# Side-chain changes in a minibinder against an ArsD family protein

The target is an arsenic metallochaperone ArsD family protein from Romboutsia.

Target sequence: MKKMKIFESAECTVEQTPGAKKDLELMRVHIILSTLRSNGIDVERYNIVYDKSPFIENKKVYMILEDDGIESLPIIVIDDEVVMVGRYPSRGEFAKLLGISKNILINKQNNGILRYLDM

Starting binder sequence: MDPEFERVARFMSEVISFIENTPMPEREKRELAGPALRVLRYEYNRFMAAKGGSPDAPEVLRTYEDLARQLRALMQ

Predicted complex (target, then binder):
Amino acid sequence: MKKMKIFESAECTVEQTPGAKKDLELMRVHIILSTLRSNGIDVERYNIVYDKSPFIENKKVYMILEDDGIESLPIIVIDDEVVMVGRYPSRGEFAKLLGISKNILINKQNNGILRYLDM
Amino acid sequence: MDPEFERVARFMSEVISFIENTPMPEREKRELAGPALRVLRYEYNRFMAAKGGSPDAPEVLRTYEDLARQLRALMQ
């Protein structure tokens, strides 16, 4: 199983995002990650405010932040390779990056929610 | 009730059910319920700005207040 790590910024300014777009994105990510955990797939999440050591210890992440600043977050890493910068994966991208079926990410409990959130 | 707001209300009911029926740490419940409440408030304010004089407004307000109460409780 590939190991995914997500390096994230603080969430404290989301109410200023037009159309609540950031809040909808955060909800989608939380629901996908919770569904992955229910299927035995734990994704590591690091917050730049609270989990500083991972941001310093990962040289690739550190260099991206040094070069491009905090707006490069989130940064998605699979097995020490940076695979995505500046946005969260879609549901299909989560499945592809993790090497799993998209069907694992949809169940009766979340189907309507994810359809709303995926637009 | 207003179709746009009814769709939002149904979505929020599903989110609340997801949080209530999915094992997760209390911190994760707040991290989902908080953004959900902000979206609900945004959509309610948008309805009231455009259609506050509509015959649907009393029902939309009641629905908003009920869902907001439930979401705030999940954040405790």

Every structure here is a computed model, and every statement about binding is a prediction drawn from such models, not a measurement.

Design 1. F18G and R38E alter two binder helices at once. F18, on helix 1, rests against target I31, S34, Q109, N110 and I113, while R38, on helix 2, touches target E15 and forms a salt bridge with D23. Predicted binding is greatly reduced, and the starting sequence remains the working design. No reliable bound arrangement emerges. Removing a large ring and facing an aspartate with a negative charge could each be costly, but this pair cannot separate the effects.

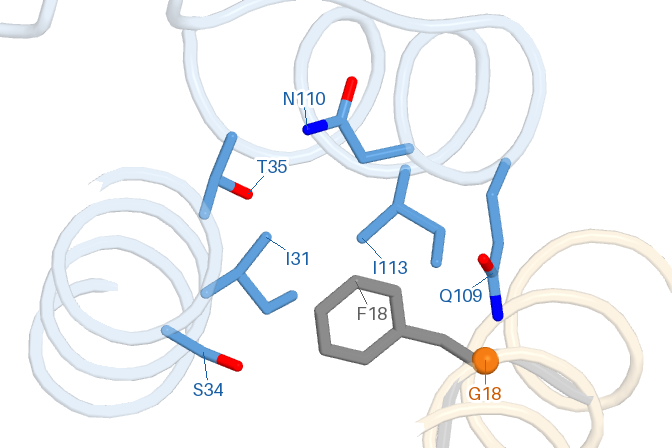
F18G laid onto the starting pose beside target I31, S34, T35, Q109, N110 and I113, with the old residue gray, the new one orange and the target's residues blue. In every panel, a dashed line is a polar contact in that particular model; the text counts only contacts that most of the models share.

Design 2. F11Y and E14L both fall on helix 1. Binder F11 lies among target M27, I113, Y116 and L117, and E14 touches target G112 and I113, hydrogen bonding to the latter's backbone. The pair is predicted to be very harmful and is dropped. Both new side chains keep the same neighbors, but the hydrogen bond disappears. That loss may matter, as may placing a hydroxyl in a largely nonpolar patch.

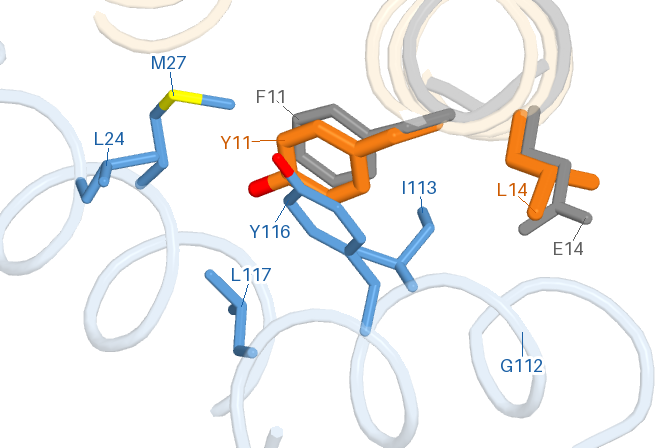
F11Y and E14L with target L24, M27, G112, I113, Y116 and L117.

Design 3. E28R reverses the charge of a binder residue paired with target R37, and Y42F removes the hydroxyl from a ring lying over target G19 and A20. This design is predicted to bind much worse. R28 makes a backbone hydrogen bond with target H30 but sits near the positive R45, while F42 retains only target A20. Trading a salt bridge for repulsion is a likely cause, although Y42F may contribute.

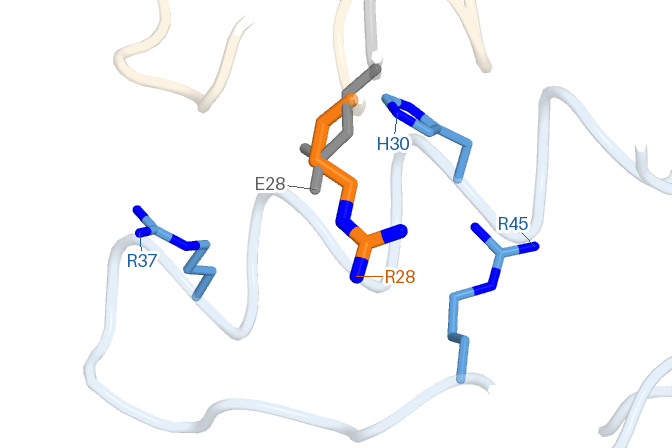
E28R with target H30, R37 and R45.

Design 4. E14Q neutralizes the binder glutamate that touches target G112 and I113 and hydrogen bonds to the I113 backbone. Predicted binding is essentially unchanged, and the working design keeps E14. Glutamine preserves the packing without the hydrogen bond, suggesting that neither that bond nor the charge is essential, and that losing them does not by itself explain design 2.

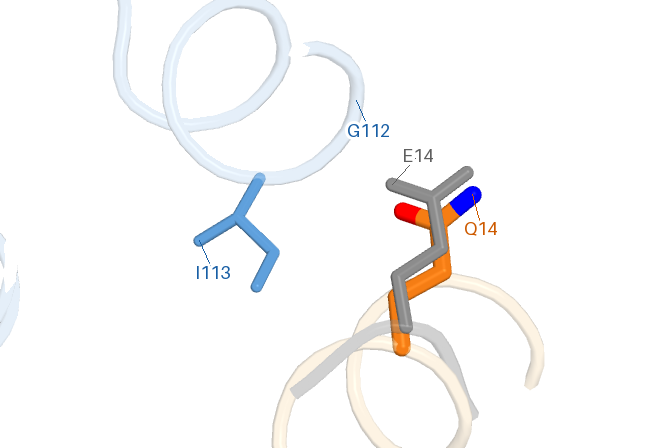
E14Q beside target G112 and I113.

Design 5. E28P puts proline in place of the binder's salt-bridge partner for target R37. The substitution is predicted to destabilize the complex. P28 leans on target H30 and makes a backbone hydrogen bond with it, but this apparently cannot replace the charge pair. Proline may also constrain helix 2 unfavorably.

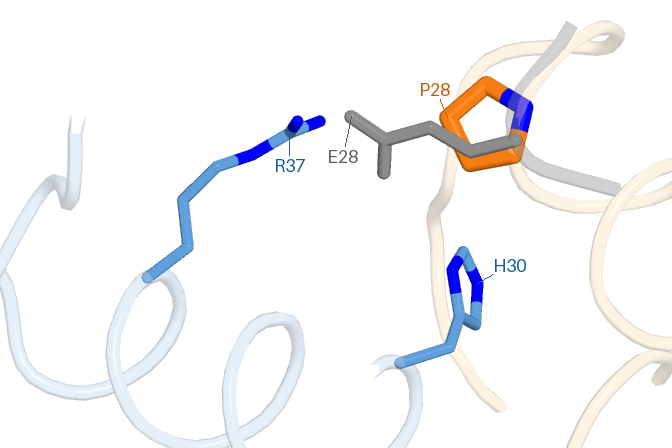
E28P with target H30 and R37.

Design 6. F18R brings a charged, flexible side chain to the site where the binder's ring meets target I31, S34, Q109, N110 and I113. Predicted binding is sharply reduced. The binder can no longer be placed on the target with confidence, so there are no new contacts to interpret. The two target isoleucines probably need a nonpolar partner.

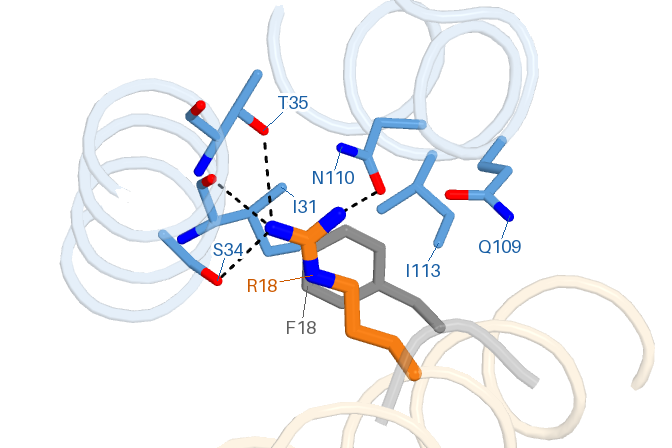
F18R among target I31, S34, T35, Q109, N110 and I113.

Design 7. L32Y enlarges a helix 2 residue that sits against target M27 and I31. The design is predicted to bind worse, so leucine stays. Y32 keeps both neighbors and adds target H30. Elsewhere, binder P35 shifts from target M27 to L26, and binder Y42 gains a hydrogen bond to the target G19 backbone. These contacts do not explain the decline, though partly burying the new hydroxyl might.

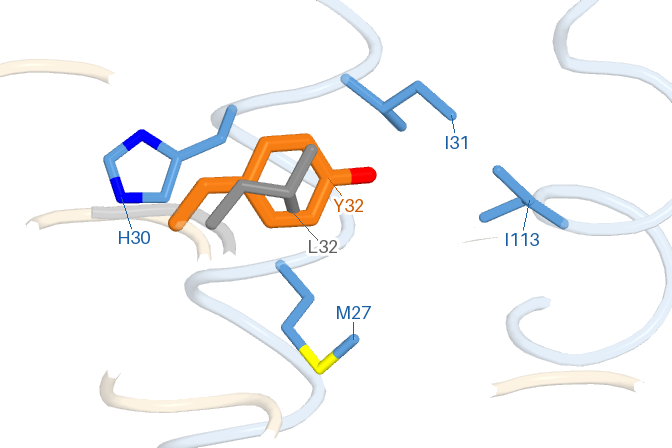
L32Y with target M27, H30, I31 and I113.

Design 8. F11Q replaces the binder ring that meets target M27, I113, Y116 and L117, while E14D shortens the side chain beside target G112 and I113. Together they are predicted to be harmful. Q11 reaches only target Y116, and D14 only I113. Binder V15 and P35 lose target M27, and binder F18 loses I113. New contacts, including binder M12 with target M27 and a salt bridge from binder E31 to target R45, seem unable to offset the loosened hydrophobic cluster.

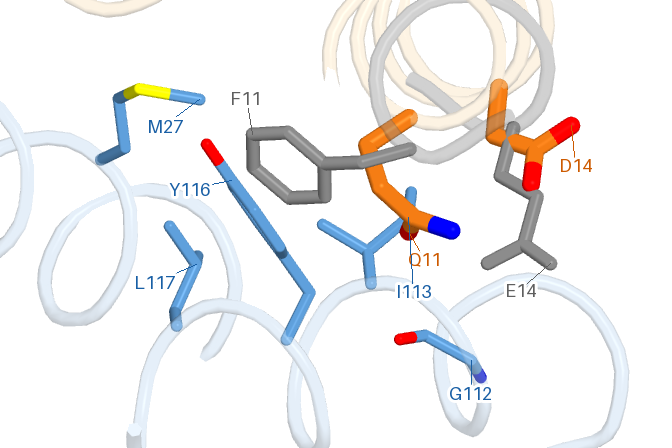
F11Q and E14D with target M27, G112, I113, Y116 and L117.

Design 9. V8I extends a binder residue that only grazes target Y116, and E28K replaces the glutamate paired with target R37. The combination is predicted to destabilize the complex severely. I8 now rests on Y116, while binder F18 loses target S34. K28 makes a backbone hydrogen bond with target H30 but lies near both R37 and R45. The parallel with design 3 points to charge repulsion, although neither design tests a positive residue here alone.

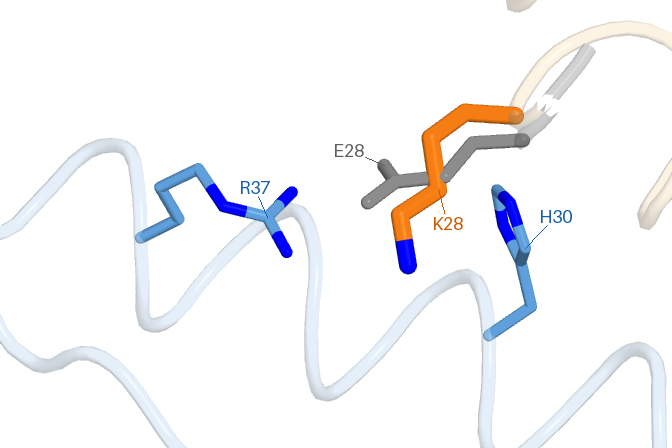
E28K beside target H30 and R37.

Design 10. F11E places an acid where the binder's phenylalanine contacts target M27, I113, Y116 and L117. Predicted binding is reduced. Of those partners only Y116 remains, binder E14 loses its hydrogen bond, and binder V15 leaves target M27. As in design 8, binder M12 reaches M27 and binder E31 pairs with target R45. A carboxylate is probably a poor cover for this nonpolar surface.

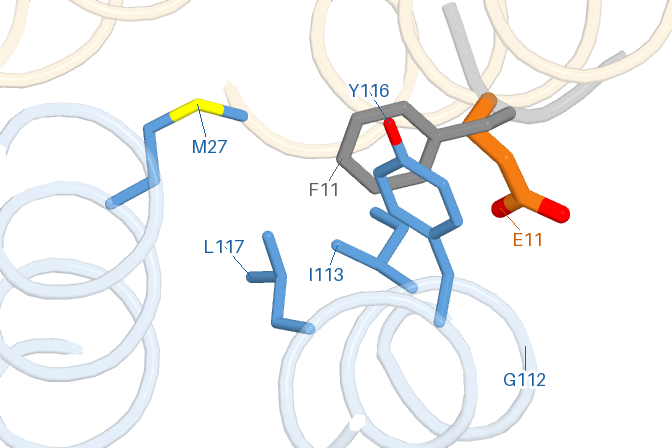
F11E with target M27, G112, I113, Y116 and L117.

Design 11. F11S exchanges the same ring, in the same hydrophobic target patch, for a small neutral side chain. The design is predicted to bind worse, leaving the starting sequence as the working design. S11 touches only target Y116, and binder V15 again loses target M27, despite gains at binder V8, M12 and R27. Since serine and glutamate fare alike, lost packing is a likelier explanation than charge alone.

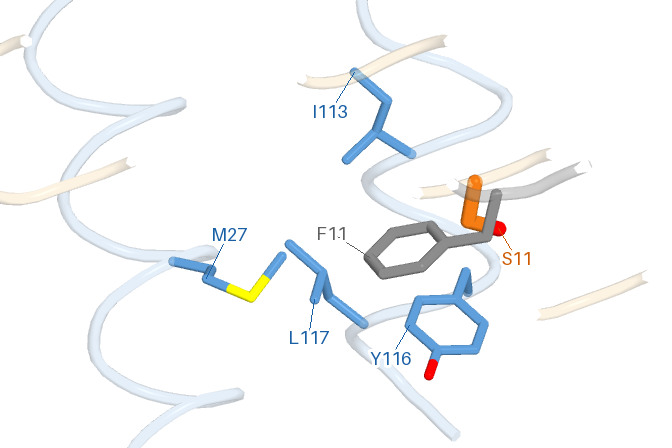
F11S with target M27, I113, Y116 and L117.

Design 12. M24Y changes a binder loop residue that brushes target S34 and R37, and P35A changes a helix 2 residue lying against target D23 and M27. Predicted binding is improved, and both substitutions enter the working design. Y24 still makes only glancing contact, and A35 keeps target D23. Salt bridges appear from binder R27 to target D51 and from binder E28 to target R45, while binder E14 loses target G112 and binder L32 loses target I31. Removing a proline may let helix 2 settle more favorably, but neither substitution can be credited alone.

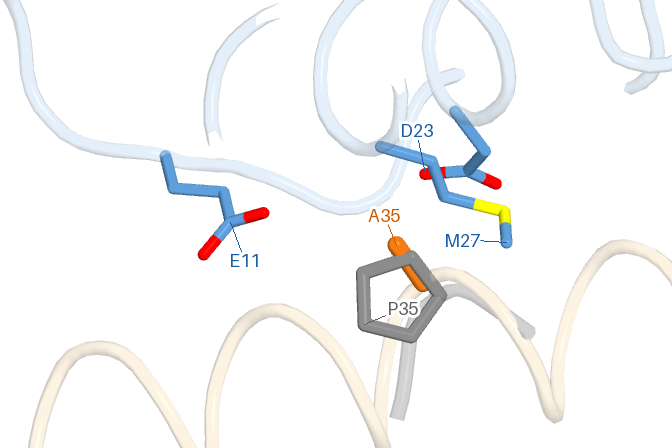
P35A with target E11, D23 and M27.

Design 13. L32F puts an aromatic ring in place of the binder leucine, which now touches target M27 and H30. The substitution is predicted to stabilize the complex and is carried forward. F32 holds both neighbors and recovers target I31. Binder Y24 now lies against target H30 and hydrogen bonds to its backbone and to S34, while binder F18 and E28 give up S34 and H30, respectively. The ring seems to fill this space better. Tyrosine's different result in design 7 could reflect its hydroxyl or the absence of M24Y and P35A.

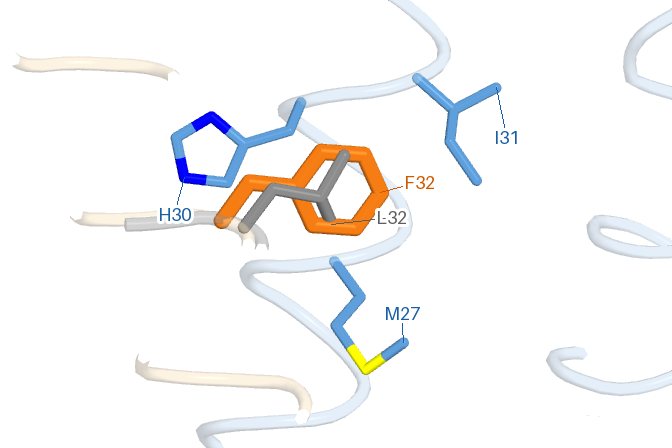
L32F against target M27, H30 and I31.

Design 14. F18Q and F32I replace two binder rings, the first touching target I31, Q109, N110 and I113, the second target M27, H30 and I31. The pair is predicted to be harmful and is not kept. Q18 retains Q109 and I113, and I32 only H30, so neither reaches target I31. Binder Y24 also loses its hydrogen bonds. Thinner hydrophobic packing probably outweighs the contacts gained by binder E28, E31 and A35.

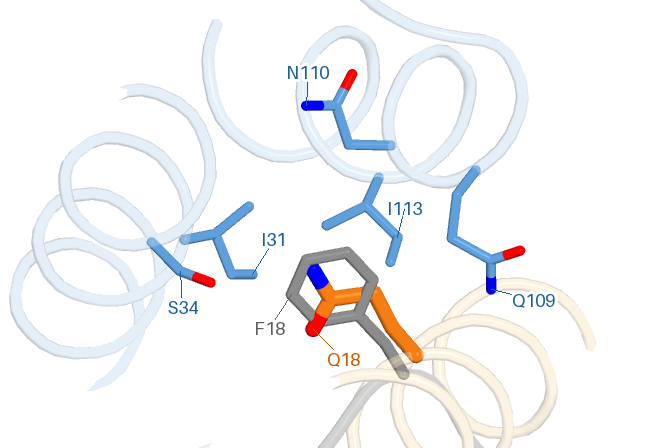
F18Q with target I31, S34, Q109, N110 and I113.

Design 15. R38S shortens and neutralizes a binder residue that, in the working design, forms salt bridges with target E11 and D23. The design is predicted to bind far worse. Serine still touches D23 and hydrogen bonds to it, but both charge pairs are gone. This acidic part of the target appears to need a long, positive side chain.

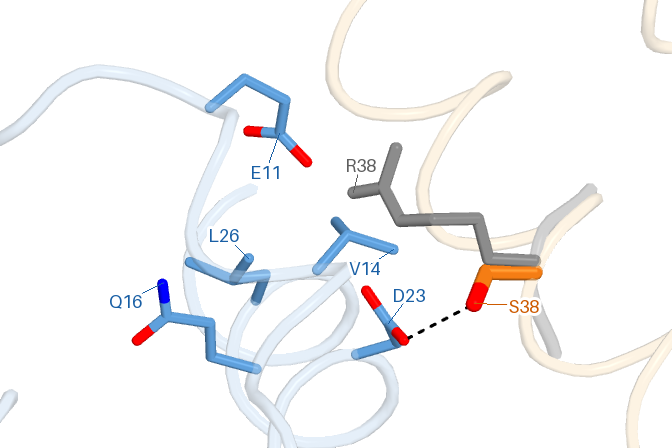
R38S with target E11, V14, Q16, D23 and L26.

Design 16. A68S adds a hydroxyl on binder helix 3, at a position with no consistent target contact. It is predicted to be helpful and joins the working design. Serine makes no lasting contact either, and the only gain is that binder E28 rests against target R45. An indirect effect on the binder's fold is possible, but the contacts offer no clear explanation.

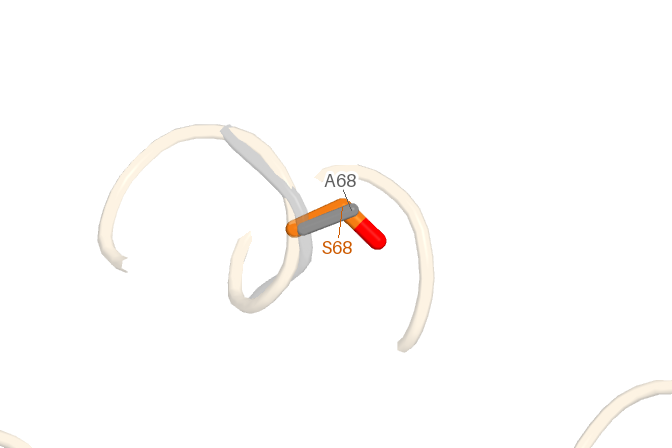
A68S on the binder, with no target residue near enough to be drawn.

Design 17. F11R replaces the binder ring among target M27, I113, Y116 and L117, and R27Q replaces an arginine that touches target Y50 and pairs with D51. Predicted binding is greatly reduced, and neither is kept. No dependable model of the complex results. A charge in the hydrophobic patch is a plausible cause, given the other polar replacements for F11, and removing the partner of target D51 may add to the cost.

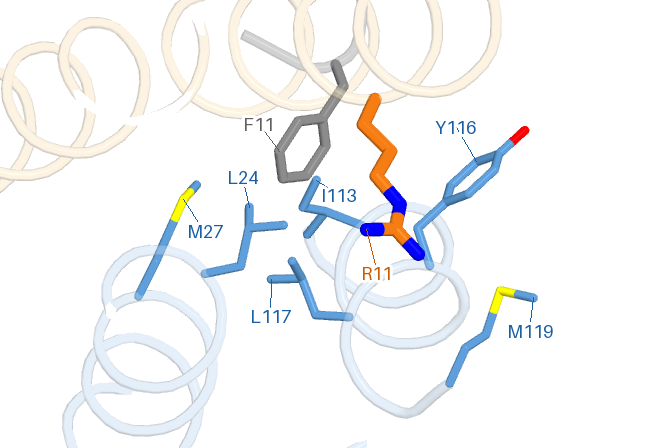
F11R with target L24, M27, I113, Y116, L117 and M119.

Design 18. A36F introduces a large ring where a binder methyl group meets target M27. The substitution is predicted to be very harmful, so alanine stays. The binder finds no well-defined position on the target. Helix 2 probably approaches M27 too closely here to leave room for phenylalanine.

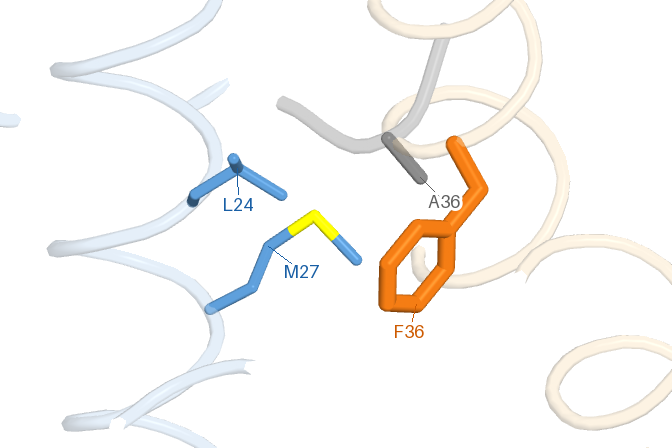
A36F beside target L24 and M27.

Design 19. F32I, now on its own, replaces the binder ring spanning target M27, H30 and I31. It is predicted to destabilize the complex strongly and is discarded. I32 reaches only H30, and binder Y24 loses its hydrogen bonds to target H30 and S34. New hydrogen bonds from binder E14 and E31 apparently do not compensate. The shorter, branched side chain seems unable either to cover the target helix or to support the placement of Y24.

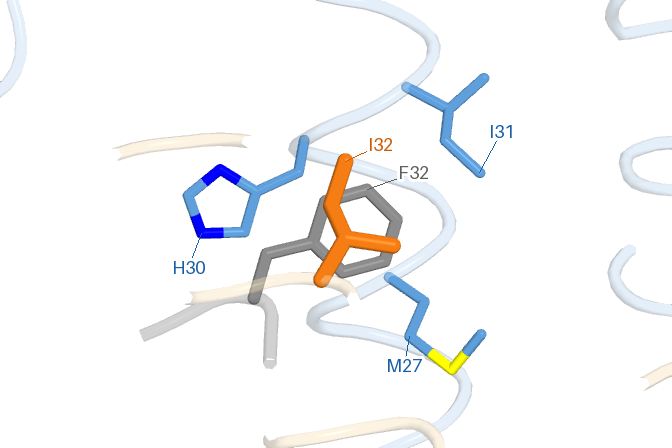
F32I with target M27, H30 and I31.

The best design overall is design 16, which carries M24Y, L32F, P35A and A68S. It is predicted to bind much better than the starting binder, and its interface is modeled with confidence.

Final binder sequence: MDPEFERVARFMSEVISFIENTPYPEREKREFAGAALRVLRYEYNRFMAAKGGSPDAPEVLRTYEDLSRQLRALMQ

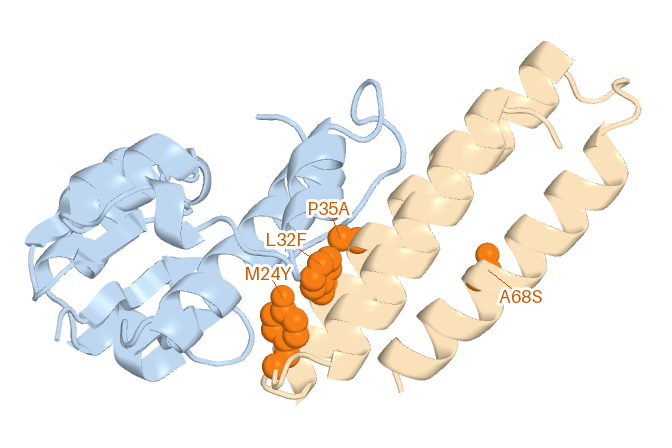
The whole final complex, with the target pale blue, the binder pale orange and the side chains that differ from the start as orange spheres.

Against this target, the predictions favor a hydrophobic center built on three binder phenylalanines. F11 covers target M27, I113, Y116 and L117, F18 spans target I31 and I113, and F32 lies along target M27, H30 and I31. Smaller nonpolar binder residues, V15, A36 and V39, fill in around M27. Tyrosine at binder position 24, hydrogen bonded to target H30 and S34, and alanine at 35 are favored as a pair. Serine at 68 is favored for reasons that remain unclear.

Around that center, the predictions favor complementary charges: binder E28 facing target R37 and R45, binder R38 facing target D23 and, on weaker evidence, binder R27 facing target D51. Binder position 14 tolerates glutamine. The binder changes they argue against are polar or charged residues at 11 and 18, loss of the acid at 28 or the base at 38, isoleucine at 32, and a bulky ring at 36.